Designing a minibinder against pyridoxamine 5'-phosphate oxidase

The target is pyridoxamine 5'-phosphate oxidase from Chitinophagaceae: MLGSLTVSQIDDFLQRHSFGRIGYQINGRIYIIPVTYLFDGTSIIAHSREGEKIRALRNQQEVCFQVDEIMDQRNWLSVLVWGLYEEITDPQQRYYALDRLIRKIYKLDVHQAAEKPMELDVQPDQLLAEGAMNIVYRIRVLEKSGRFQRYEPKPS

The starting binder has 92 residues: MKTPEEIVQEAVEAIREVLKELGIPASLLGEEQIEKLREAFKKYEEFLREQFEKNPPFLFALFLVREATHENPNDKNLLEIFFILFDVVSSQ

The two are predicted to dock like this:
Amino acid sequence: MLGSLTVSQIDDFLQRHSFGRIGYQINGRIYIIPVTYLFDGTSIIAHSREGEKIRALRNQQEVCFQVDEIMDQRNWLSVLVWGLYEEITDPQQRYYALDRLIRKIYKLDVHQAAEKPMELDVQPDQLLAEGAMNIVYRIRVLEKSGRFQRYEPKPS
Amino acid sequence: MKTPEEIVQEAVEAIREVLKELGIPASLLGEEQIEKLREAFKKYEEFLREQFEKNPPFLFALFLVREATHENPNDKNLLEIFFILFDVVSSQ
């Protein structure tokens, strides 16, 4: 059976996973790079070191993002996202994003989840002055689609 | 079984090693921050002891600093330490 996922199935799929691929381009050449991520309901949250990918995304913010589950050629799910790259530079929002990523990646059951960005009274330029650590960013979801194939052999 | 003070000291030493390796002043982790780490460990001891047992020292230090930062949102030094430790973890 071939079909399309509903919006709620797409959102559930994105929330269950933490590993995907970002697609971007530099001067017409397409790159696909693995990314660990969190879906927050409206955006793909991720991080990266500065480099060619980040410079490309700063120049052209339109990107695609893909996640799949592939059991075999007849049993798979695939979600494709189109969206806009946006860096998270506010220290409160950076902390919130990284905290949520850590909890998902390491499967932490914390007693106090950050439900919203904390208030901080520091400026970003008042933190460590030497070099950016990680770039924290989101892909704001503009469009999303999901497709699947399921093959159920008859009982023997 | 290690005492709370011994466990927190292991995190303190792990943070100091990271700061030294990166050439960052040791004063970022001052006595004020260390006391906040102790307070956070005491408040969430069961959870943090579990993380201490499961994880290498620098990852445990990240989790401890995370709890302390959450309890002390205006401490800019703890926030910087959190970002530094996260960068180290992400580089592995």

The site centers on a target helix bearing Y95, L98, I102 and Y106, which offer hydrophobic surface, and the charged D99 and R103. It extends from L108 to N134 and includes H47 and R49. The binder meets it mainly with helices 2, 3 and 4.

All structures and outcomes here are computed predictions, with no experiment behind them. Each trial alters the template, meaning the leading design at that point.

Trial 1. E67->K with F86->I ranks far lower. In the template, E67 on helix 3 has no steady partner, while F86 on helix 4 lies against target H47, L98 and I102. The variant cannot be placed reliably. Losing the ring may leave a gap, but the charge reversal could also matter.

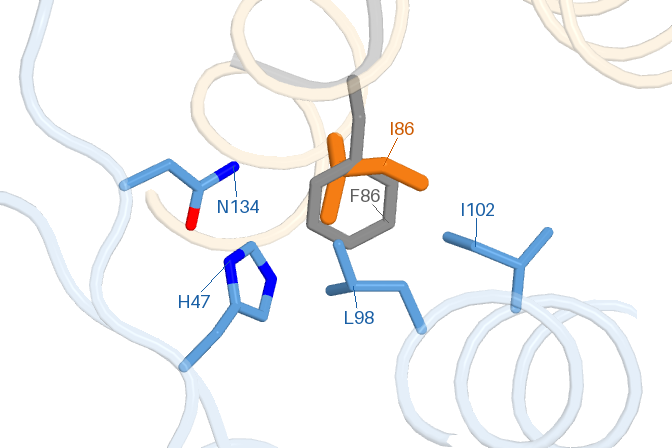
F86->I near target H47, L98 and I102, with the old side chain gray, the new one orange and target residues blue. These views use one predicted model apiece and draw its polar contacts as dashes; the text goes by what most predictions agree on, which may be fewer bonds.

Trial 2. L62->V and E67->N, both on helix 3, are predicted to weaken binding. L62 touches target I102, which a shorter valine may not reach, and asparagine removes the charge at 67. With the variant's placement uncertain, neither explanation can be checked.

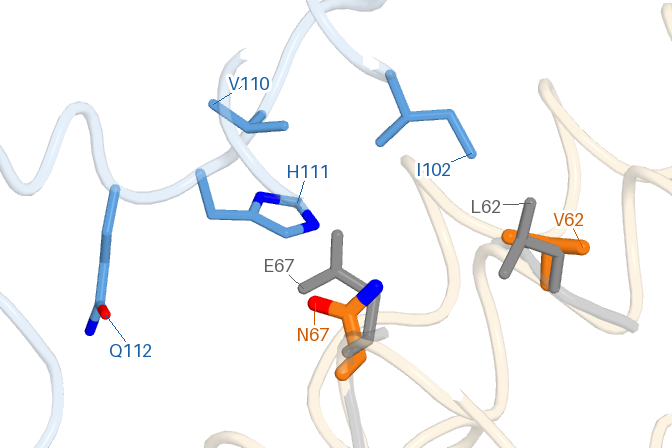
L62->V and E67->N with target I102, V110, H111 and Q112.

Trial 3. L59->M with F83->A ranks about level, so the template stays. Methionine keeps helix 3 against target Y106. On helix 4, alanine gives up the ring's contacts with target R94, Y95 and L98 and meets N134. The binder shifts, and new contacts, including a hydrogen bond from its P73 backbone to target Q92, may compensate.

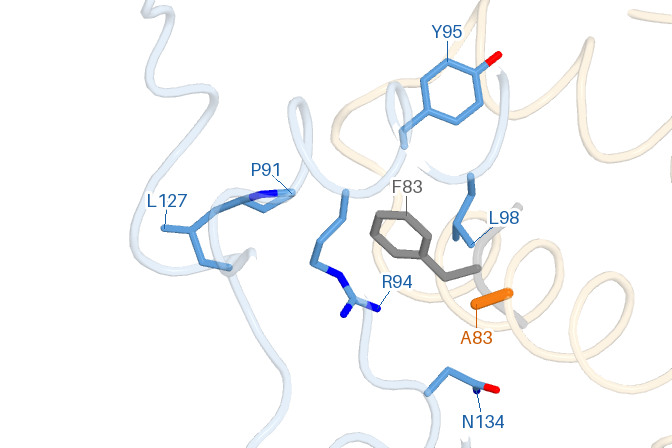
F83->A with target R94, Y95, L98 and N134.

Trial 4. L59->K gives a poorer predicted binder. Leucine rests on target Y106, whereas the lysine variant has no dependable docked position. Since methionine keeps that contact in trial 3, the spot probably prefers an uncharged, greasy partner.

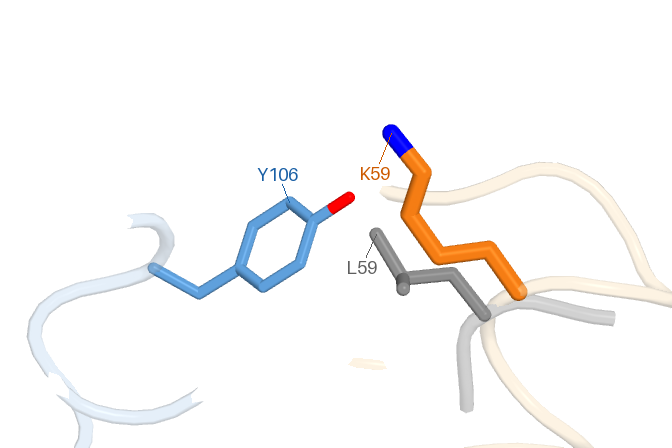
L59->K beside target Y106.

Trial 5. F63->L with E67->P is predicted to diminish binding. F63 on helix 3 spans target I102, Y106 and L108, and no trustworthy complex emerges after the changes. Leucine offers less surface and proline tends to disrupt helices, so either could be responsible.

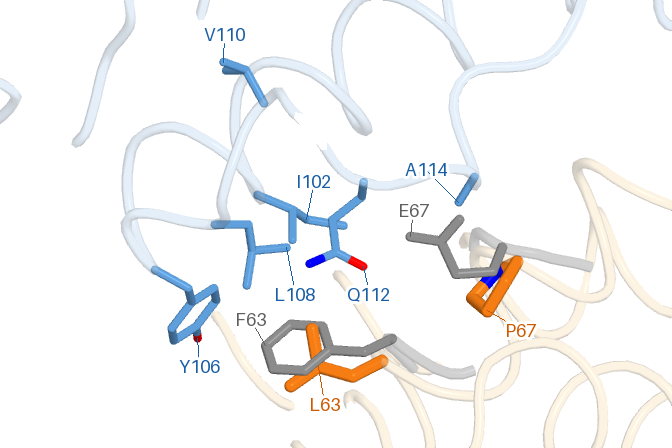
F63->L and E67->P with target I102, Y106, L108 and V110.

Trial 6. R66->M is predicted to boost binding greatly. On helix 3, arginine forms a salt bridge with target D99 but sits near the likewise positive R103. Methionine fits against D99, I102 and R103, and binder E67 gains a salt bridge to R103. Relief from repulsion and added hydrophobic contact probably outweigh the lost ion pair. M66 enters the template.

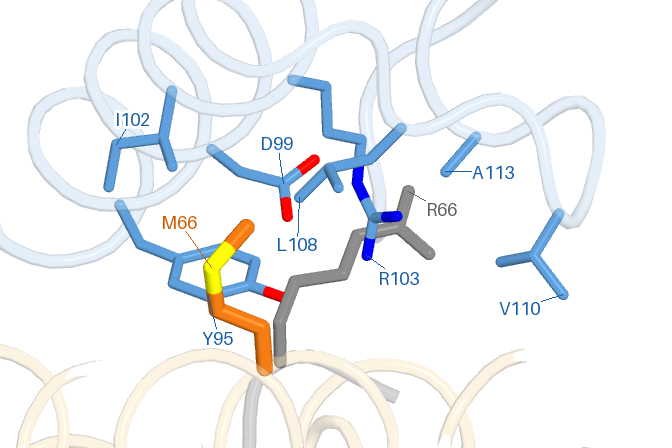
R66->M with target D99, I102 and R103.

Trial 7. With F47->K and T69->I, the design is expected to be a stronger binder. On helix 2, F47 touches target L108 and V110; lysine keeps V110 and hydrogen-bonds to the D109 backbone. On helix 3, isoleucine retains threonine's contact with target Y95 and is more hydrophobic. Either change may help, and both are carried forward.

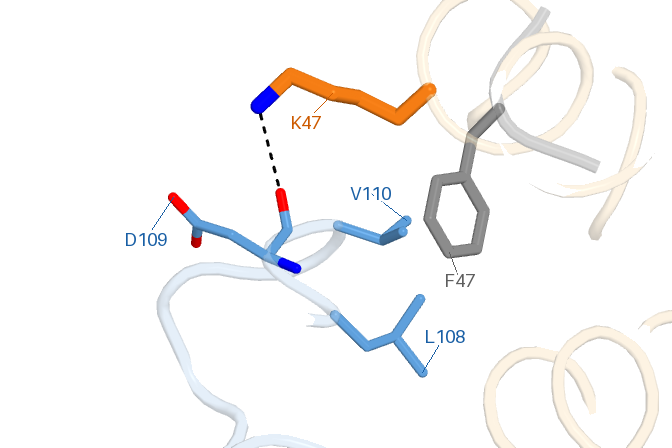
F47->K with target L108, D109 and V110.

Trial 8. M66->F with L79->F makes a much poorer predicted binder. M66 nestles among target D99, I102, R103 and L108, while L79 on helix 4 meets target Y95 and L120. A rigid ring might crowd either spot, though the new complex is too uncertain to show this.

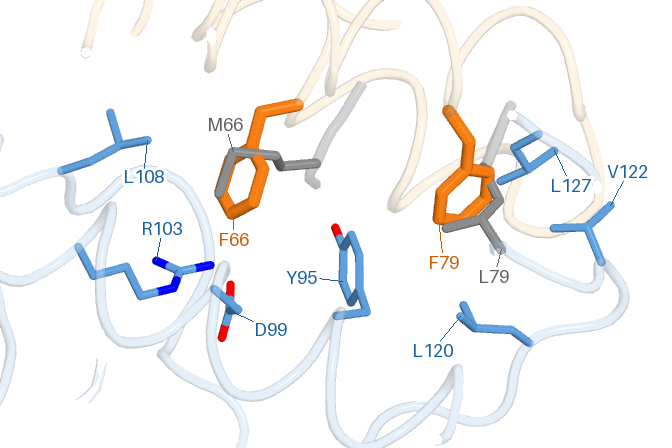
M66->F and L79->F with target Y95, D99, R103 and L120.

Trial 9. E80->A leaves predicted binding essentially unchanged and is not kept. This helix 4 position trades contact with target L128 for L127, suggesting that its carboxylate is dispensable.

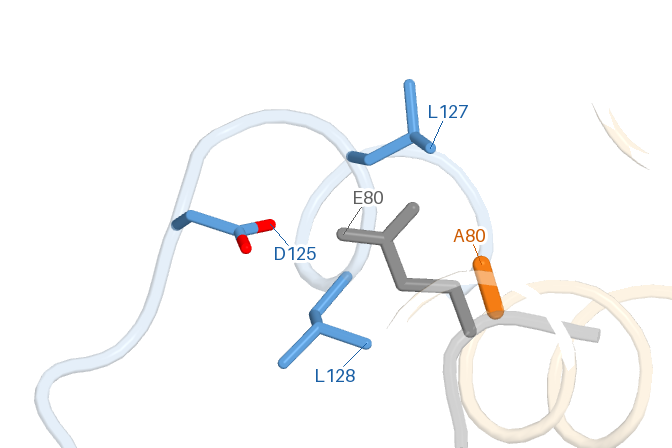
E80->A near target D125, L127 and L128.

Trial 10. K47->T and M66->R are predicted to weaken binding sharply. Threonine only grazes target D109, losing the backbone hydrogen bond. Arginine regains its salt bridge to target D99 but again approaches R103, which loses its pairing with binder E67. This fits the repulsion inferred in trial 6, although threonine may share the cost.

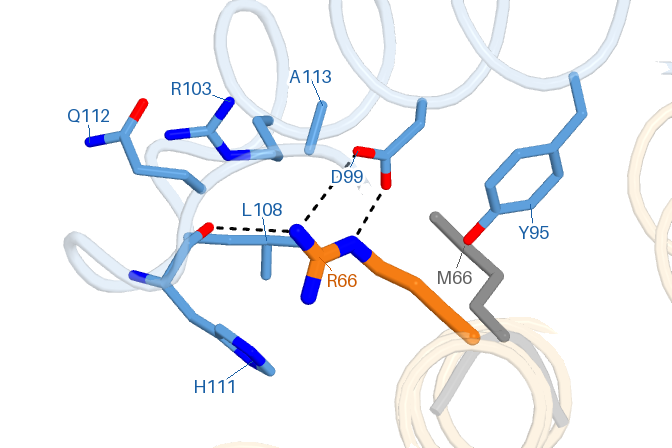
M66->R with target D99, R103 and H111.

Trial 11. N55->S ranks about the same, leaving the template as it is. Neither side chain in this binder loop steadily engages the target, and contacts gained elsewhere bring no clear benefit.

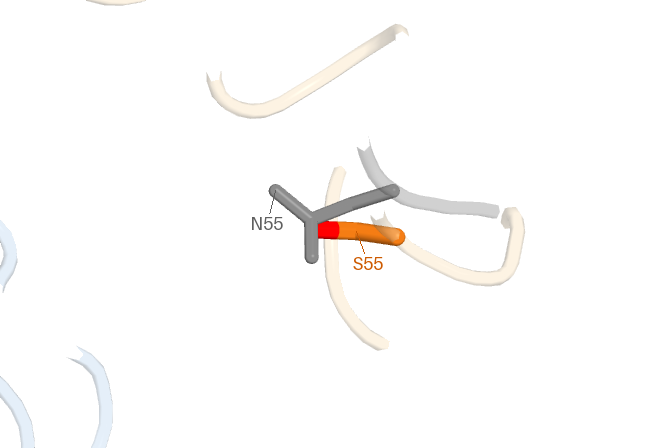
N55->S, with no target residue near enough to draw.

Trial 12. K76->Y has little effect on predicted binding and is not adopted. On helix 4, lysine touches target Q123 and forms a salt bridge with D125, while tyrosine leans on V122. The bridge may be worth little, or the new contact may offset its loss.

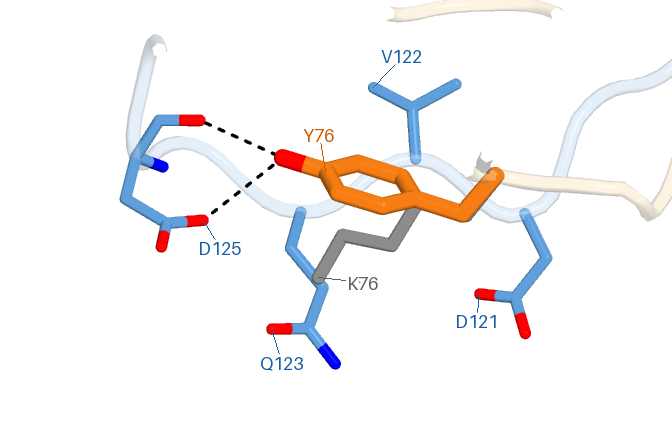
K76->Y with target V122, Q123 and D125.

Trial 13. S91->W ranks lower. At the end of helix 4, serine just brushes target R49, and tryptophan finds no lasting partner. The contacts do not readily explain the decline.

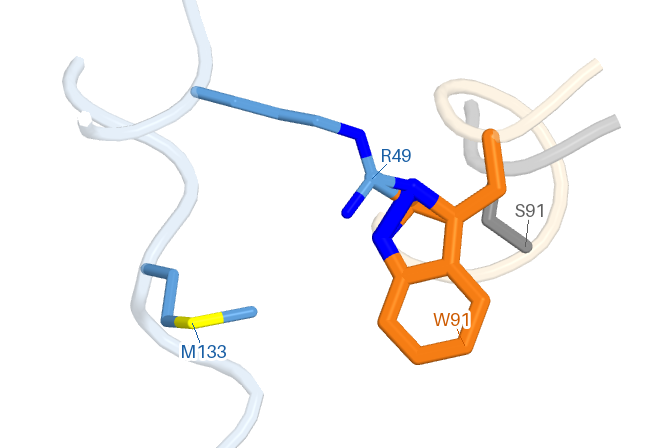
S91->W near target R49 and M133.

Trial 14. Y44->K with F86->V is expected to give a weaker binder. Y44 on helix 2 covers target V110 and H111, whereas lysine scarcely reaches H111. Valine at 86 keeps target L98 but loses H47, I102 and N134. Both changes remove aromatic surface, so either may contribute.

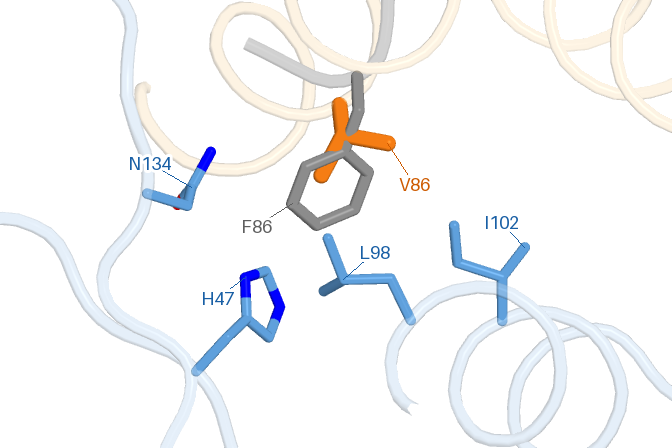
F86->V with target H47, L98, I102 and N134.

Trial 15. Y44->H and F82->Y are predicted to diminish binding greatly. Histidine retains target V110 and H111. On helix 4, tyrosine keeps target Y95 and I102 but loses L98. Burying a hydroxyl against this hydrophobic patch may be costly, though the two effects cannot be separated.

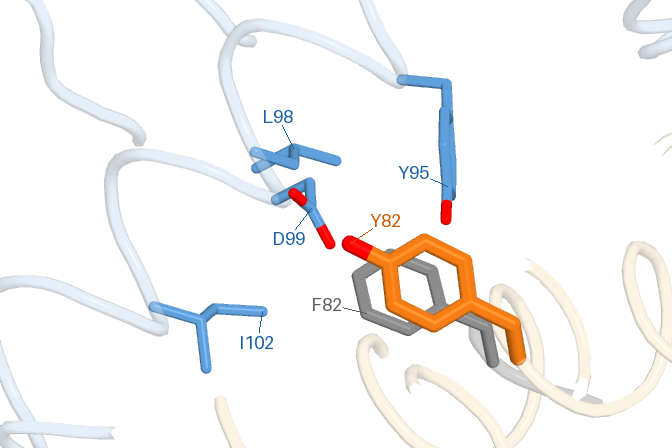
F82->Y with target Y95, L98 and I102.

Trial 16. K76->H ranks level with the template and is not kept. Histidine exchanges lysine's contacts with target Q123 and D125 for contact with V122 and hydrogen bonds to Q126 and the D121 backbone. As in trial 12, different interactions seem to serve equally well here.

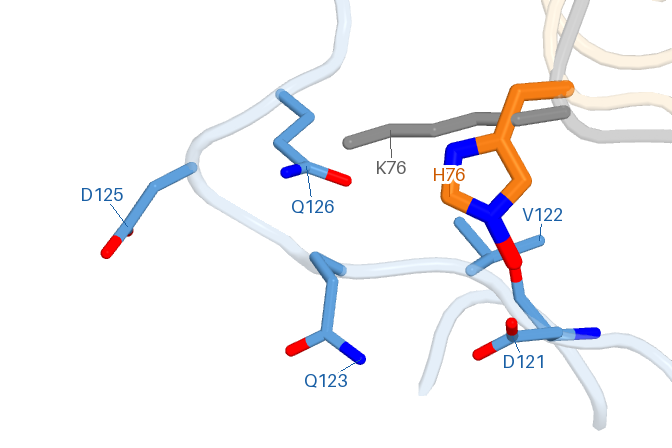
K76->H with target D121, V122, D125 and Q126.

Trial 17. P56->S with H70->E makes no clear difference to predicted binding, and neither is retained. Binder loop position 56 has no steady partner either way. On helix 3, glutamate still touches target H111 but loses the hydrogen bond to it and the M118 contact, which suggests that these are not essential.

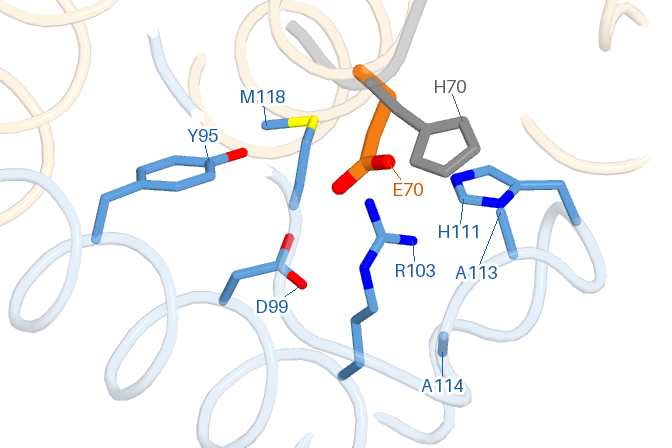
H70->E with target H111, A114 and M118.

Trial 18. F63->H ranks far lower. Phenylalanine bridges target I102, Y106 and L108, whereas histidine keeps only Y106, with a hydrogen bond, and the binder docks differently. A smaller, polar ring apparently cannot replace that hydrophobic coverage.

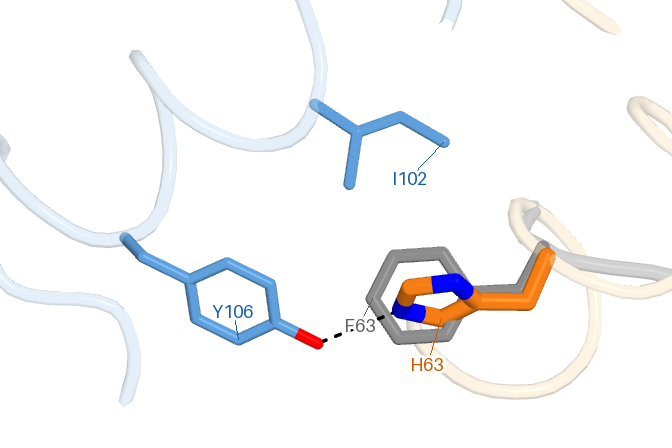
F63->H with target I102 and Y106, the old binder overlaid on the new pose.

The best design overall comes from trial 7, carries R66->M, F47->K and T69->I, and ranks far higher than the start: MKTPEEIVQEAVEAIREVLKELGIPASLLGEEQIEKLREAFKKYEEKLREQFEKNPPFLFALFLVMEAIHENPNDKNLLEIFFILFDVVSSQ

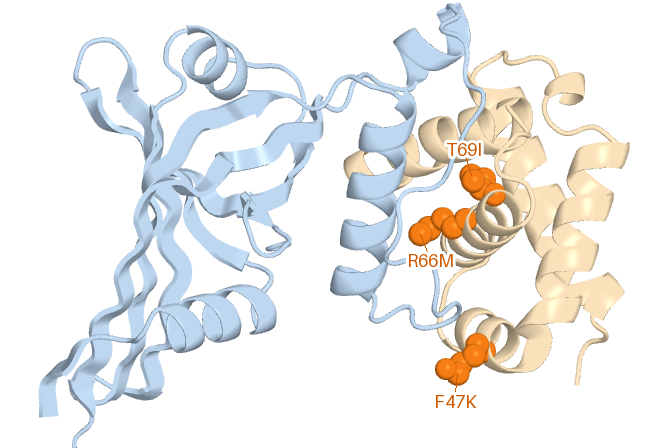
The final complex, with the target pale blue, the binder pale orange and side chains that differ from the start as orange spheres.

The predictions favor a hydrophobic binder face along the target helix from Y95 to Y106, built from L59, F63, M66, I69, L79, F82, F83 and F86. Single changes give the clearest lessons: methionine over arginine at 66, phenylalanine over histidine at 63, and leucine over lysine at 59. Support for I69, L79, F82 and F86 comes only from paired changes, and F83 can give way to alanine in a shifted complex that also carries M59.

Around this core, the favored binder pairs E67 with target R103, lays Y44 against target V110 and H111, and offers K47 to the target's D109 backbone, although none of these is tested alone. Binder positions 55, 56, 70, 76 and 80 tolerate the replacements tried. The predictions argue against positive charge beside target R103, polar side chains at binder 59 and 63, and tryptophan at 91. More tentatively, they disfavor shrinking F86, adding a hydroxyl at 82, or placing rings at both 66 and 79.